# Side-chain replacements in a minibinder against thioredoxin

The target was thioredoxin from Flavobacteriaceae.

Target sequence: MTITTLERQELVTEALKNALTYADYRLLVAKHAEAFTSTGHTQTEALSNYTVLNDRRMKRWDKTLKFTQEQEEALKAYTKPVNWLVLTESWCGDAPAAVAVMHKMAQLQPAINFNLVLRDDHPQLMDAFLTNGGKAIPKLIVQDPENNAVVTSWGSRSKAAQQLVTDFKAENEAITPEFINTLQKWYNDNKGQAIVEELLEILKAFNLETQN

Starting binder sequence: QEELEDDNDLLLLLLLERLLLEALDNGDGDLEDLEAIMDALELLLMRLLQRGQETEDDEDHMEELEDMWDEFLELEDQLEEEEREEEHRHHHQ

The predicted pose of the binder on its target:
Amino acid sequence: MTITTLERQELVTEALKNALTYADYRLLVAKHAEAFTSTGHTQTEALSNYTVLNDRRMKRWDKTLKFTQEQEEALKAYTKPVNWLVLTESWCGDAPAAVAVMHKMAQLQPAINFNLVLRDDHPQLMDAFLTNGGKAIPKLIVQDPENNAVVTSWGSRSKAAQQLVTDFKAENEAITPEFINTLQKWYNDNKGQAIVEELLEILKAFNLETQN
Amino acid sequence: QEELEDDNDLLLLLLLERLLLEALDNGDGDLEDLEAIMDALELLLMRLLQRGQETEDDEDHMEELEDMWDEFLELEDQLEEEEREEEHRHHHQ
């Protein structure tokens, strides 16, 4: 069943009405980590463990994330209002890096209105923004606030991170705990650079698209 | 063999924590090397946490790592400030 362009717009617009700020999301994740629970409609020990890990990872990203001077100048030069809505959950291993980068970009450029919603609380929205048929998160939705149009989406990983996963799967039947640690090391080494560059290209494209 | 690897991981954790705390307290070391050790410690802690249920010892180690990151960032700021001051002195000679 195909969802229409208008239906996607309405789902995004409705989700934005009660979306979380980054500060709200950080408090929510910390609360769950402290309680040994997770966001989402399914509670398991594994998801609670990932939530504890992700709370710590987000603290580290908030403390250590830096952009280059060139990246900061590109953000300061961007002035077109844009809505960013990300689908996420506390237990997602790709989310800490991506969400931290999105937050820092929105801090440096207030024209970016950045909000978050939980995947399991928005099943119709998630179904409208699948990745290869899957409910992959984090998923960033980019909306033009002037007309509510969905401009594009991004996720769940940068191309570089996805290449690591694809290369590993080409030689292995399943993702292993060792590979998860390797991917996390890659995020730490990359320092968010792949993500910020891809999101800057999205901003640049959107700015050019609407100049009529 | 898995149990032996867990014991080796715990011994490595305790060693890295000791070395890192001493280096951070003394202001010794290359920032890139210290950062790499901090990253290794973080990954090791997360591997140990994933294998077992969370315990009081695991929480203590995670809190120590947070404090180490705070100390690292303070050291980074101090070294960057010292570098700027030395550059200005050299420039005015």
């Amino acid at each position: 069943m195909t969802i229409t362009t208008l239906e996607r717009q309405e789902l995004v617009t409705e989700a934005l009405k009660n979306a979380l700020t980054y500060a709200d999301y950080r408090l929510l994740v910390a609360k769950h980590a402290e309680a040994f629970t997770s966001t989402g409609h399914t509670q398991t020990e594994a998801l609670s463990n990932y939530t504890v890990l992700n709370d710590r990872r987000m603290k580290r990203w908030d403390k250590t994330l830096k952009f280059t001077q060139e990246q900061e100048e590109a953000l300061k030069a961007y002035t077109k209002p844009v809505n960013w809505l990300v689908l996420t959950e506390s237990w997602c291993g790709d989310a800490p890096a991506a969400v931290a980068v999105m937050h820092k970009m929105a801090q440096l450029q207030p024209a970016i209105n950045f909000n978050l919603v939980l995947r399991d609380d928005h099943p119709q929205l998630m179904d409208a923004f699948l990745t290869n048929g899957g409910k992959a998160i984090p998923k960033l939705i980019v909306q033009d606030p002037e007309n509510n149009a969905v401009v594009t989406s991004w996720g769940s990983r940068s191309k570089a991170a996805q290449q690591l996963v694809t290369d590993f799967k080409a030689e292995n039947e399943a993702i292993t705990p060792e590979f998860i640690n390797t991917l996390q090391k890659w995020y730490n080494d990359n320092k968010g650079q792949a993500i910020v560059e891809e999101l800057l290209e999205i901003l640049k494209a959107f700015n050019l698209e609407t100049q009529n | 063999q898995e149990e032996l690897e867990d014991d080796n991981d715990l011994l490595l954790l305790l060693l890295l924590e000791r070395l890192l705390l001493e280096a951070l307290d003394n202001g010794d070391g290359d920032l890139e090397d210290l950062e790499a050790i901090m990253d290794a410690l973080e990954l090791l802690l997360m591997r140990l946490l994933q294998r077992g249920q969370e315990t009081e010892d695991d929480e203590d180690h995670m809190e120590e790592l947070e404090d180490m990151w705070d100390e690292f960032l303070e050291l980074e700021d101090q070294l960057e400030e010292e570098e700027r001051e030395e550059e200005h002195r050299h420039h005015h000679q």

Every structure and outcome here was predicted, and none was measured.

## Helices 2 and 3 of the binder

The first design, D39Y/E63K, ranked worse than the start. Binder Asp39 had formed a salt bridge with target Arg60, whereas binder Glu63 had no stable partner. The model could not place the new binder reliably, so the missing carboxylate at 39 was only a plausible cause.

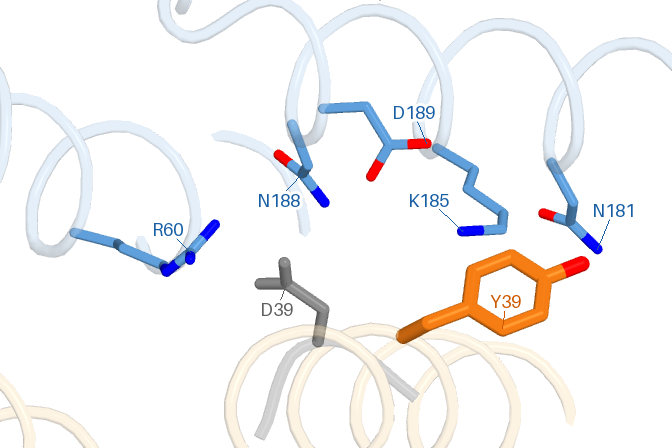
D39Y near target Arg60, Asn188 and Asp189, with the old side chain gray, the new one orange and target residues blue. The close-ups each come from a single predicted structure, whose polar contacts are dashed; the text counts only contacts that most of the models share.

D70E/L73G, on helix 3, reduced predicted binding, and the start remained the running best. Binder Leu73 had rested against target Lys63, while binder Asp70 made no lasting contact. No dependable pose emerged; glycine may have both removed packing and loosened the helix.

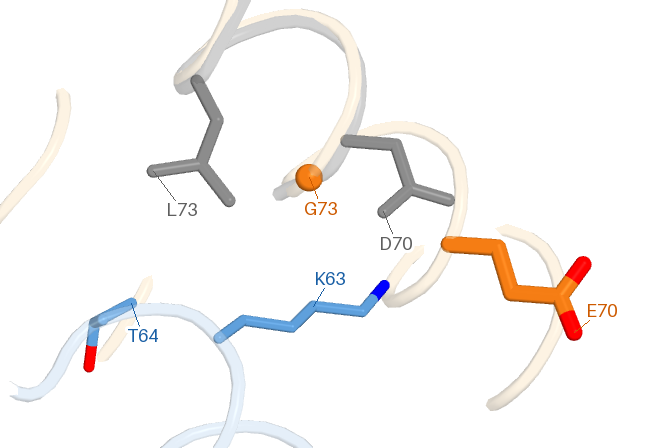
L73G and D70E laid onto the earlier pose, beside target Lys63 and Thr64.

With L43I alone, predicted affinity rose, giving a new running best. Leu43, on binder helix 2, had only grazed target Asn181, but isoleucine packed against it. Binder Met46 also gained contacts with target Asn49 and Tyr50. Branching closer to the backbone apparently fitted this surface better.

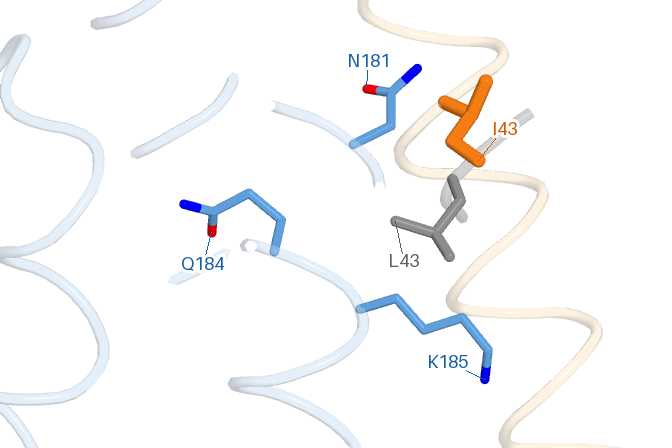
L43I beside target Asn181, Gln184 and Lys185.

## Around target Leu53, Arg57 and Arg60

E42D/L49F/E66L ranked better and was carried forward. The pose shifted, and the shorter binder Asp42 paired with target Arg57 instead of Arg60, hydrogen bonding to Gln184 as well as Asn188. Binder Phe49 reached target Leu53 in addition to Asn49 and Val52. Binder Leu66 gave up a salt bridge with target Arg56 but packed against both that residue and Val52. Covering this hydrophobic patch may have helped, although no replacement was tested separately.

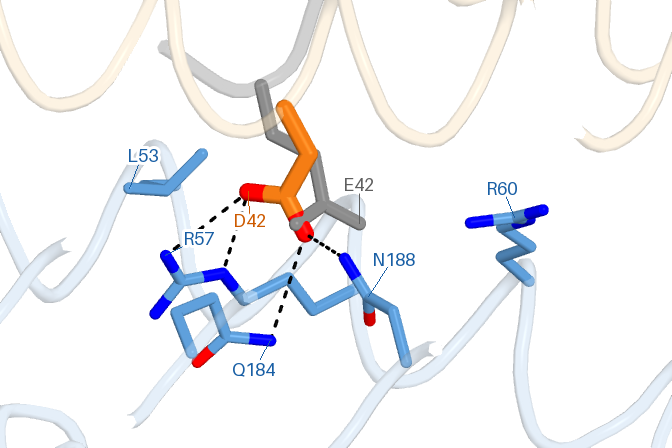
E42D among target Arg57, Arg60, Gln184 and Asn188.

Predicted affinity fell sharply with D39S/D42L/Q53P, which was discarded. The binder lost the carboxylates facing target Arg60 and Arg57, and its placement became uncertain. Binder Gln53, in a loop, had hardly met the target, so the lost charges seemed the likelier cause, though proline could also have distorted the loop.

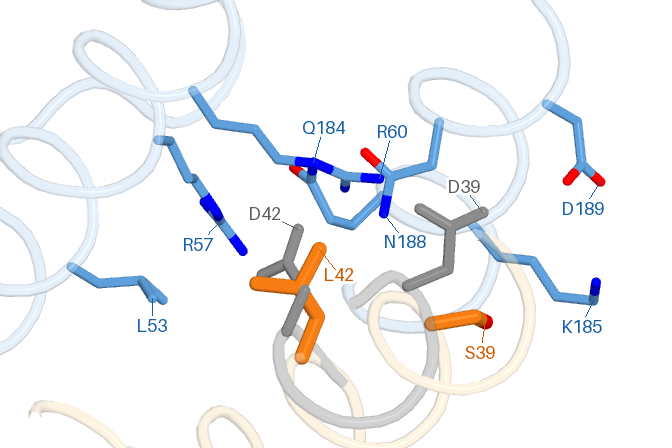
D42L and D39S laid onto the earlier pose, near target Arg57, Arg60 and Asn188.

M38E/F49S/E76D was far less likely to bind than the running best, by the model. Binder Met38 had lain against target Arg60, and binder Glu76 had formed a salt bridge with the same arginine. Serine at 49 was presumably too small and polar to cover target Val52 and Leu53, but without a trustworthy pose the cause stayed open.

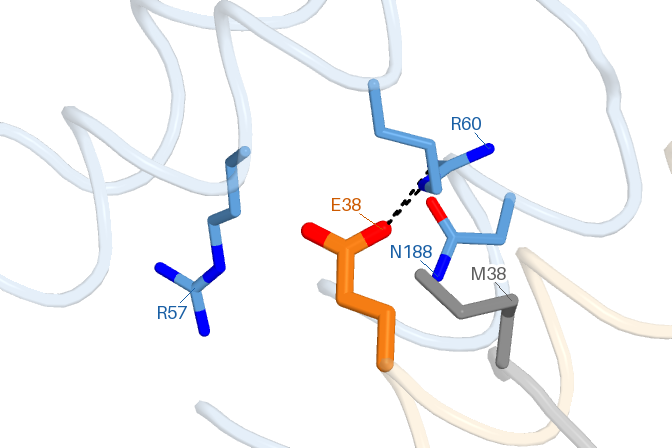
M38E near target Arg57, Arg60 and Asn188.

## The middle of helix 2 and its neighbours

M46Q/R47Q/E80V improved predicted binding and became the running best. Binder Met46 had offered only packing. Gln46 still touched target Leu53, met Tyr50, and hydrogen bonded to Arg57, Asn181 and the backbone of Ile180. An amide both donates and accepts hydrogen bonds, which may have suited this partly polar site, though its contribution was not isolated. Binder Gln47, like the arginine before it, only brushed target Asn181. Binder Val80 packed against target Thr64, and binder Glu83 and Glu87 took over the former Glu80 pairing with target Lys66.

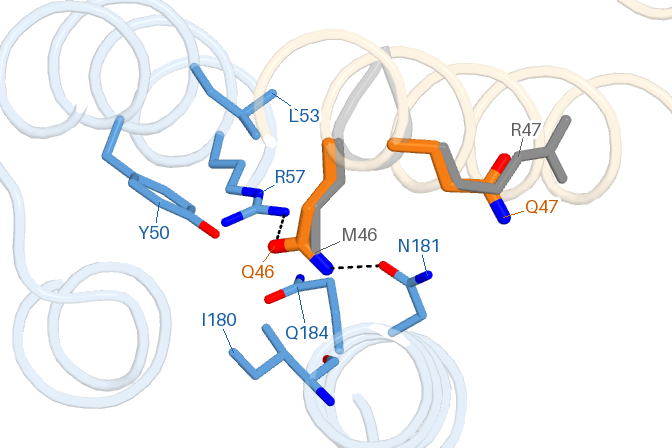
M46Q and R47Q with target Tyr50, Leu53, Arg57, Ile180 and Asn181.

D42I/L66H/R84I ranked far worse and was dropped. No reliable pose was found. Isoleucine could not reproduce the bonds from binder Asp42 to target Arg57, Gln184 and Asn188, and histidine was a more polar neighbour for target Val52 than binder Leu66 had been. The design also removed binder Arg84, a hydrogen bond donor to the backbone of target Leu65.

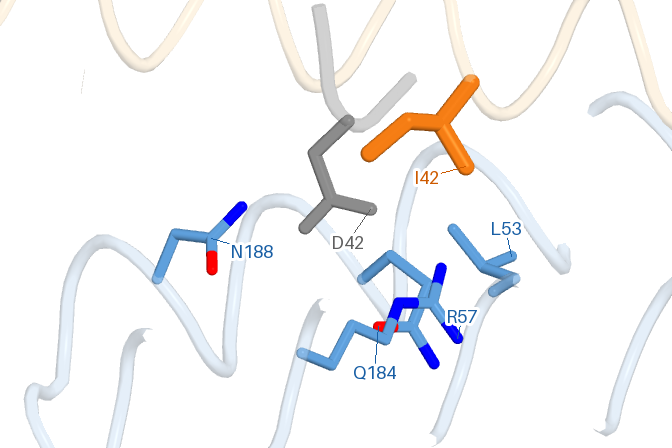
D42I among target Leu53, Arg57, Gln184 and Asn188.

For D39E/D42A/L66R, predicted binding was greatly reduced, leaving the running best in place. Binder position 39 kept its charge, but alanine removed the polar group at 42, and arginine at 66 put a positive charge where leucine had touched target Arg56. Repulsion was possible, although the pose was too uncertain to show it.

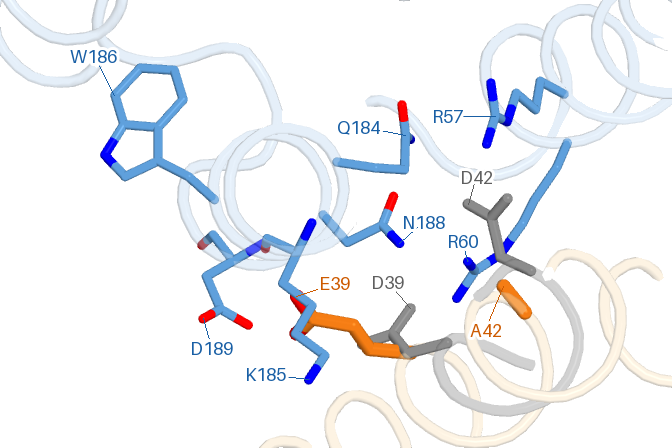
D42A and D39E laid onto the earlier pose, near target Arg57, Arg60 and Gln184.

I43H/Q50F/W69Y lowered predicted affinity and was not kept. Binder His43 touched target Asn181 but no longer Gln184 or Lys185. Binder Phe50 packed against target Tyr50, Pro177 and Ile180, at the price of glutamine's hydrogen bonds. Binder Tyr69 retained target Arg56 but lacked tryptophan's reach to Arg57 and Arg60. Binder Asp42 also lost its hydrogen bonds to target Gln184 and Asn188, so several losses may have added up.

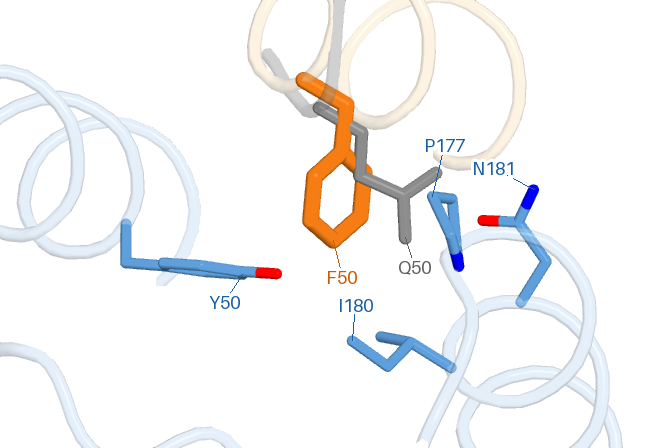
Q50F beside target Tyr50, Pro177, Ile180 and Asn181.

## Opposite target Arg57 and Thr64

The design carrying D42M/E76Y/R84K ranked far below the running best. It removed the binder's acids at 42 and 76, partners of target Arg57 and Arg60 respectively, while keeping a positive charge at 84. The model settled on no convincing pose.

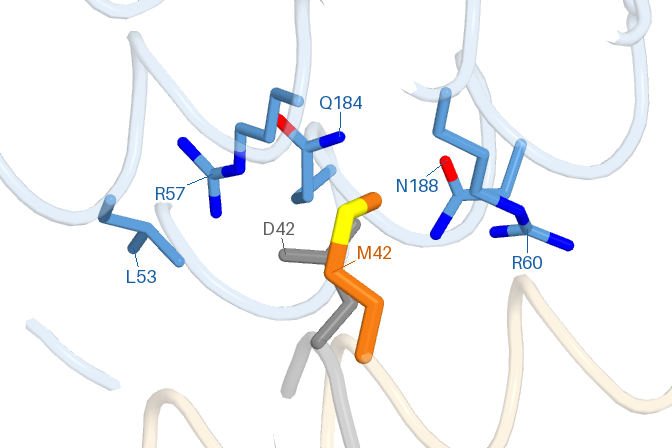
D42M laid onto the earlier pose, near target Arg57, Gln184 and Asn188.

D42T on its own cut predicted affinity steeply and was set aside. Threonine is small and polar, but it cannot form a salt bridge with target Arg57, and its branching suits helices poorly. This single replacement left the binder without a reliable pose, suggesting that losing Asp42 could have sufficed to sink the earlier designs that removed it.

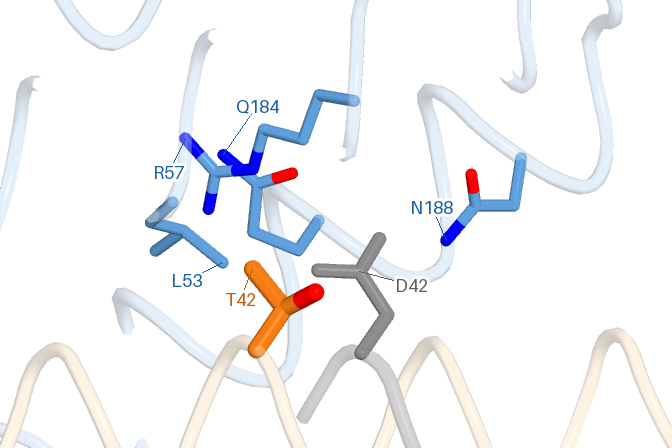
D42T among target Leu53, Arg57, Gln184 and Asn188.

By the model, L45V/E76L was more likely to bind, and it became the running best. Binder Val45 preserved the contact with target Leu53. Binder Leu76 surrendered the salt bridge to target Arg60 and lay against Lys63 as well as Thr64, whose carbon atoms could suit a nonpolar partner. Target Leu53 gained a contact with binder Trp69 and lost one with binder Phe49. These mixed changes did not clearly explain the gain.

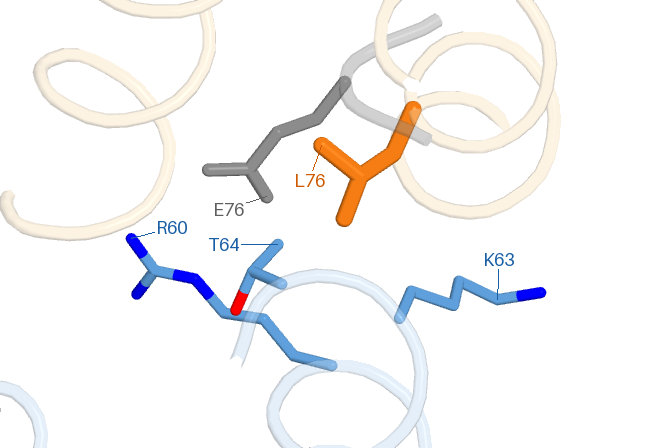
E76L beside target Arg60, Lys63 and Thr64.

## The flanks of the helix 2 contact

M38Q/D39T ranked far worse and was rejected. Binder Met38 and Asp39 had both engaged target Arg60, one by packing and the other by charge. Although threonine removed a negative charge near target Asp189, the pose became uncertain, perhaps because holding the arginine mattered more.

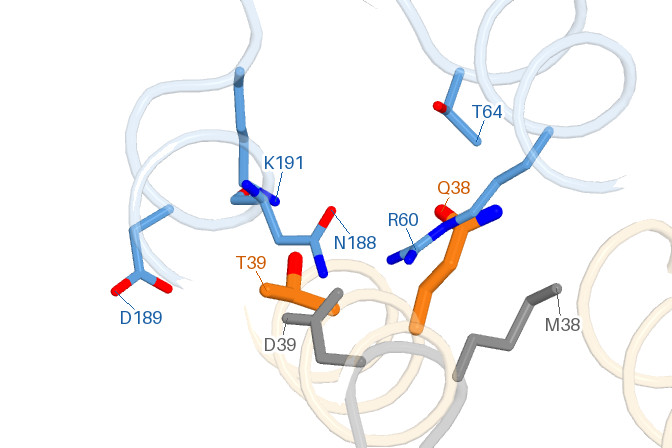
D39T and M38Q laid onto the earlier pose, near target Arg60, Asn188 and Asp189.

Q50M left predicted binding essentially unchanged, so the running best kept its glutamine. Binder Gln50 had hydrogen bonded to target Asn181 and the Pro177 backbone. Methionine packed against target Pro177 and Ile180, while binder Gln47 and Phe49 gained contacts with target Asn181 and Leu53, respectively. The added packing may have offset the lost bonds.

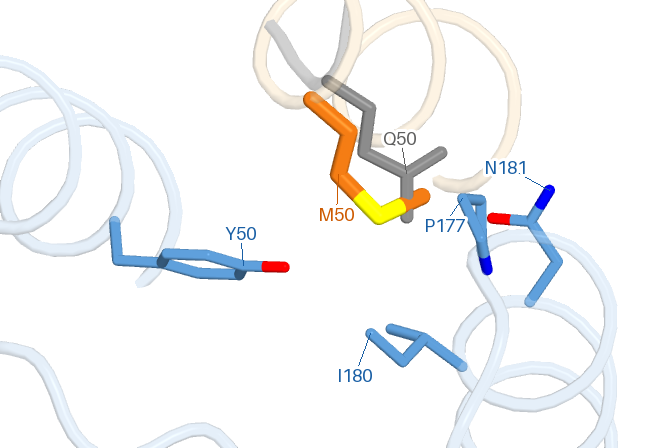
Q50M beside target Tyr50, Pro177, Ile180 and Asn181.

## The whole interface

The best design overall carried E42D/L43I/L45V/M46Q/R47Q/L49F/E66L/E76L/V80 in place of the starting residues, and it ranked far better than the start, with a confidently predicted interface.

Final binder sequence: QEELEDDNDLLLLLLLERLLLEALDNGDGDLEDLEAIMDALDILVQQLFQRGQETEDDEDHMEELLDMWDEFLELLDQLVEEEREEEHRHHHQ

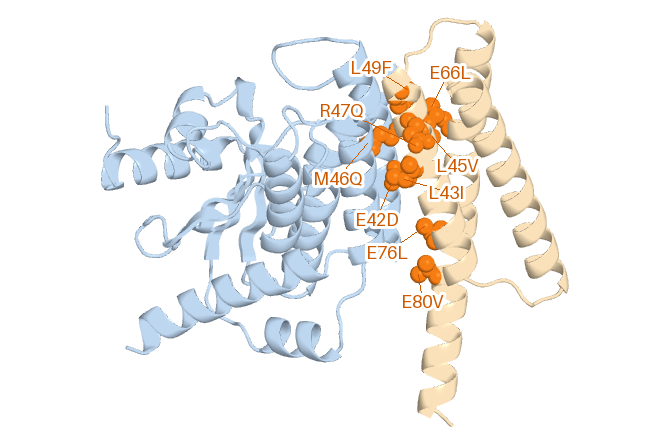
The final complex, with the target pale blue, the binder pale orange and side chains that differ from the start as orange spheres.

The predictions favored acids on binder helix 2 facing the target's arginines: above all Asp42 against Arg57, and probably Asp39 against Arg60, though it was never replaced alone. They also preferred isoleucine to leucine at binder position 43, beside target Asn181.

Combined replacements supported an amide at binder position 46 and nonpolar side chains at 45, 49, 66 and 76, covering target Val52, Leu53, Lys63 and Thr64. Binder position 50 accepted glutamine or methionine. The model argued most strongly against an uncharged residue at 42 and, less directly, against giving up the packing of binder Met38, Phe49, Leu66, Trp69 or Leu73.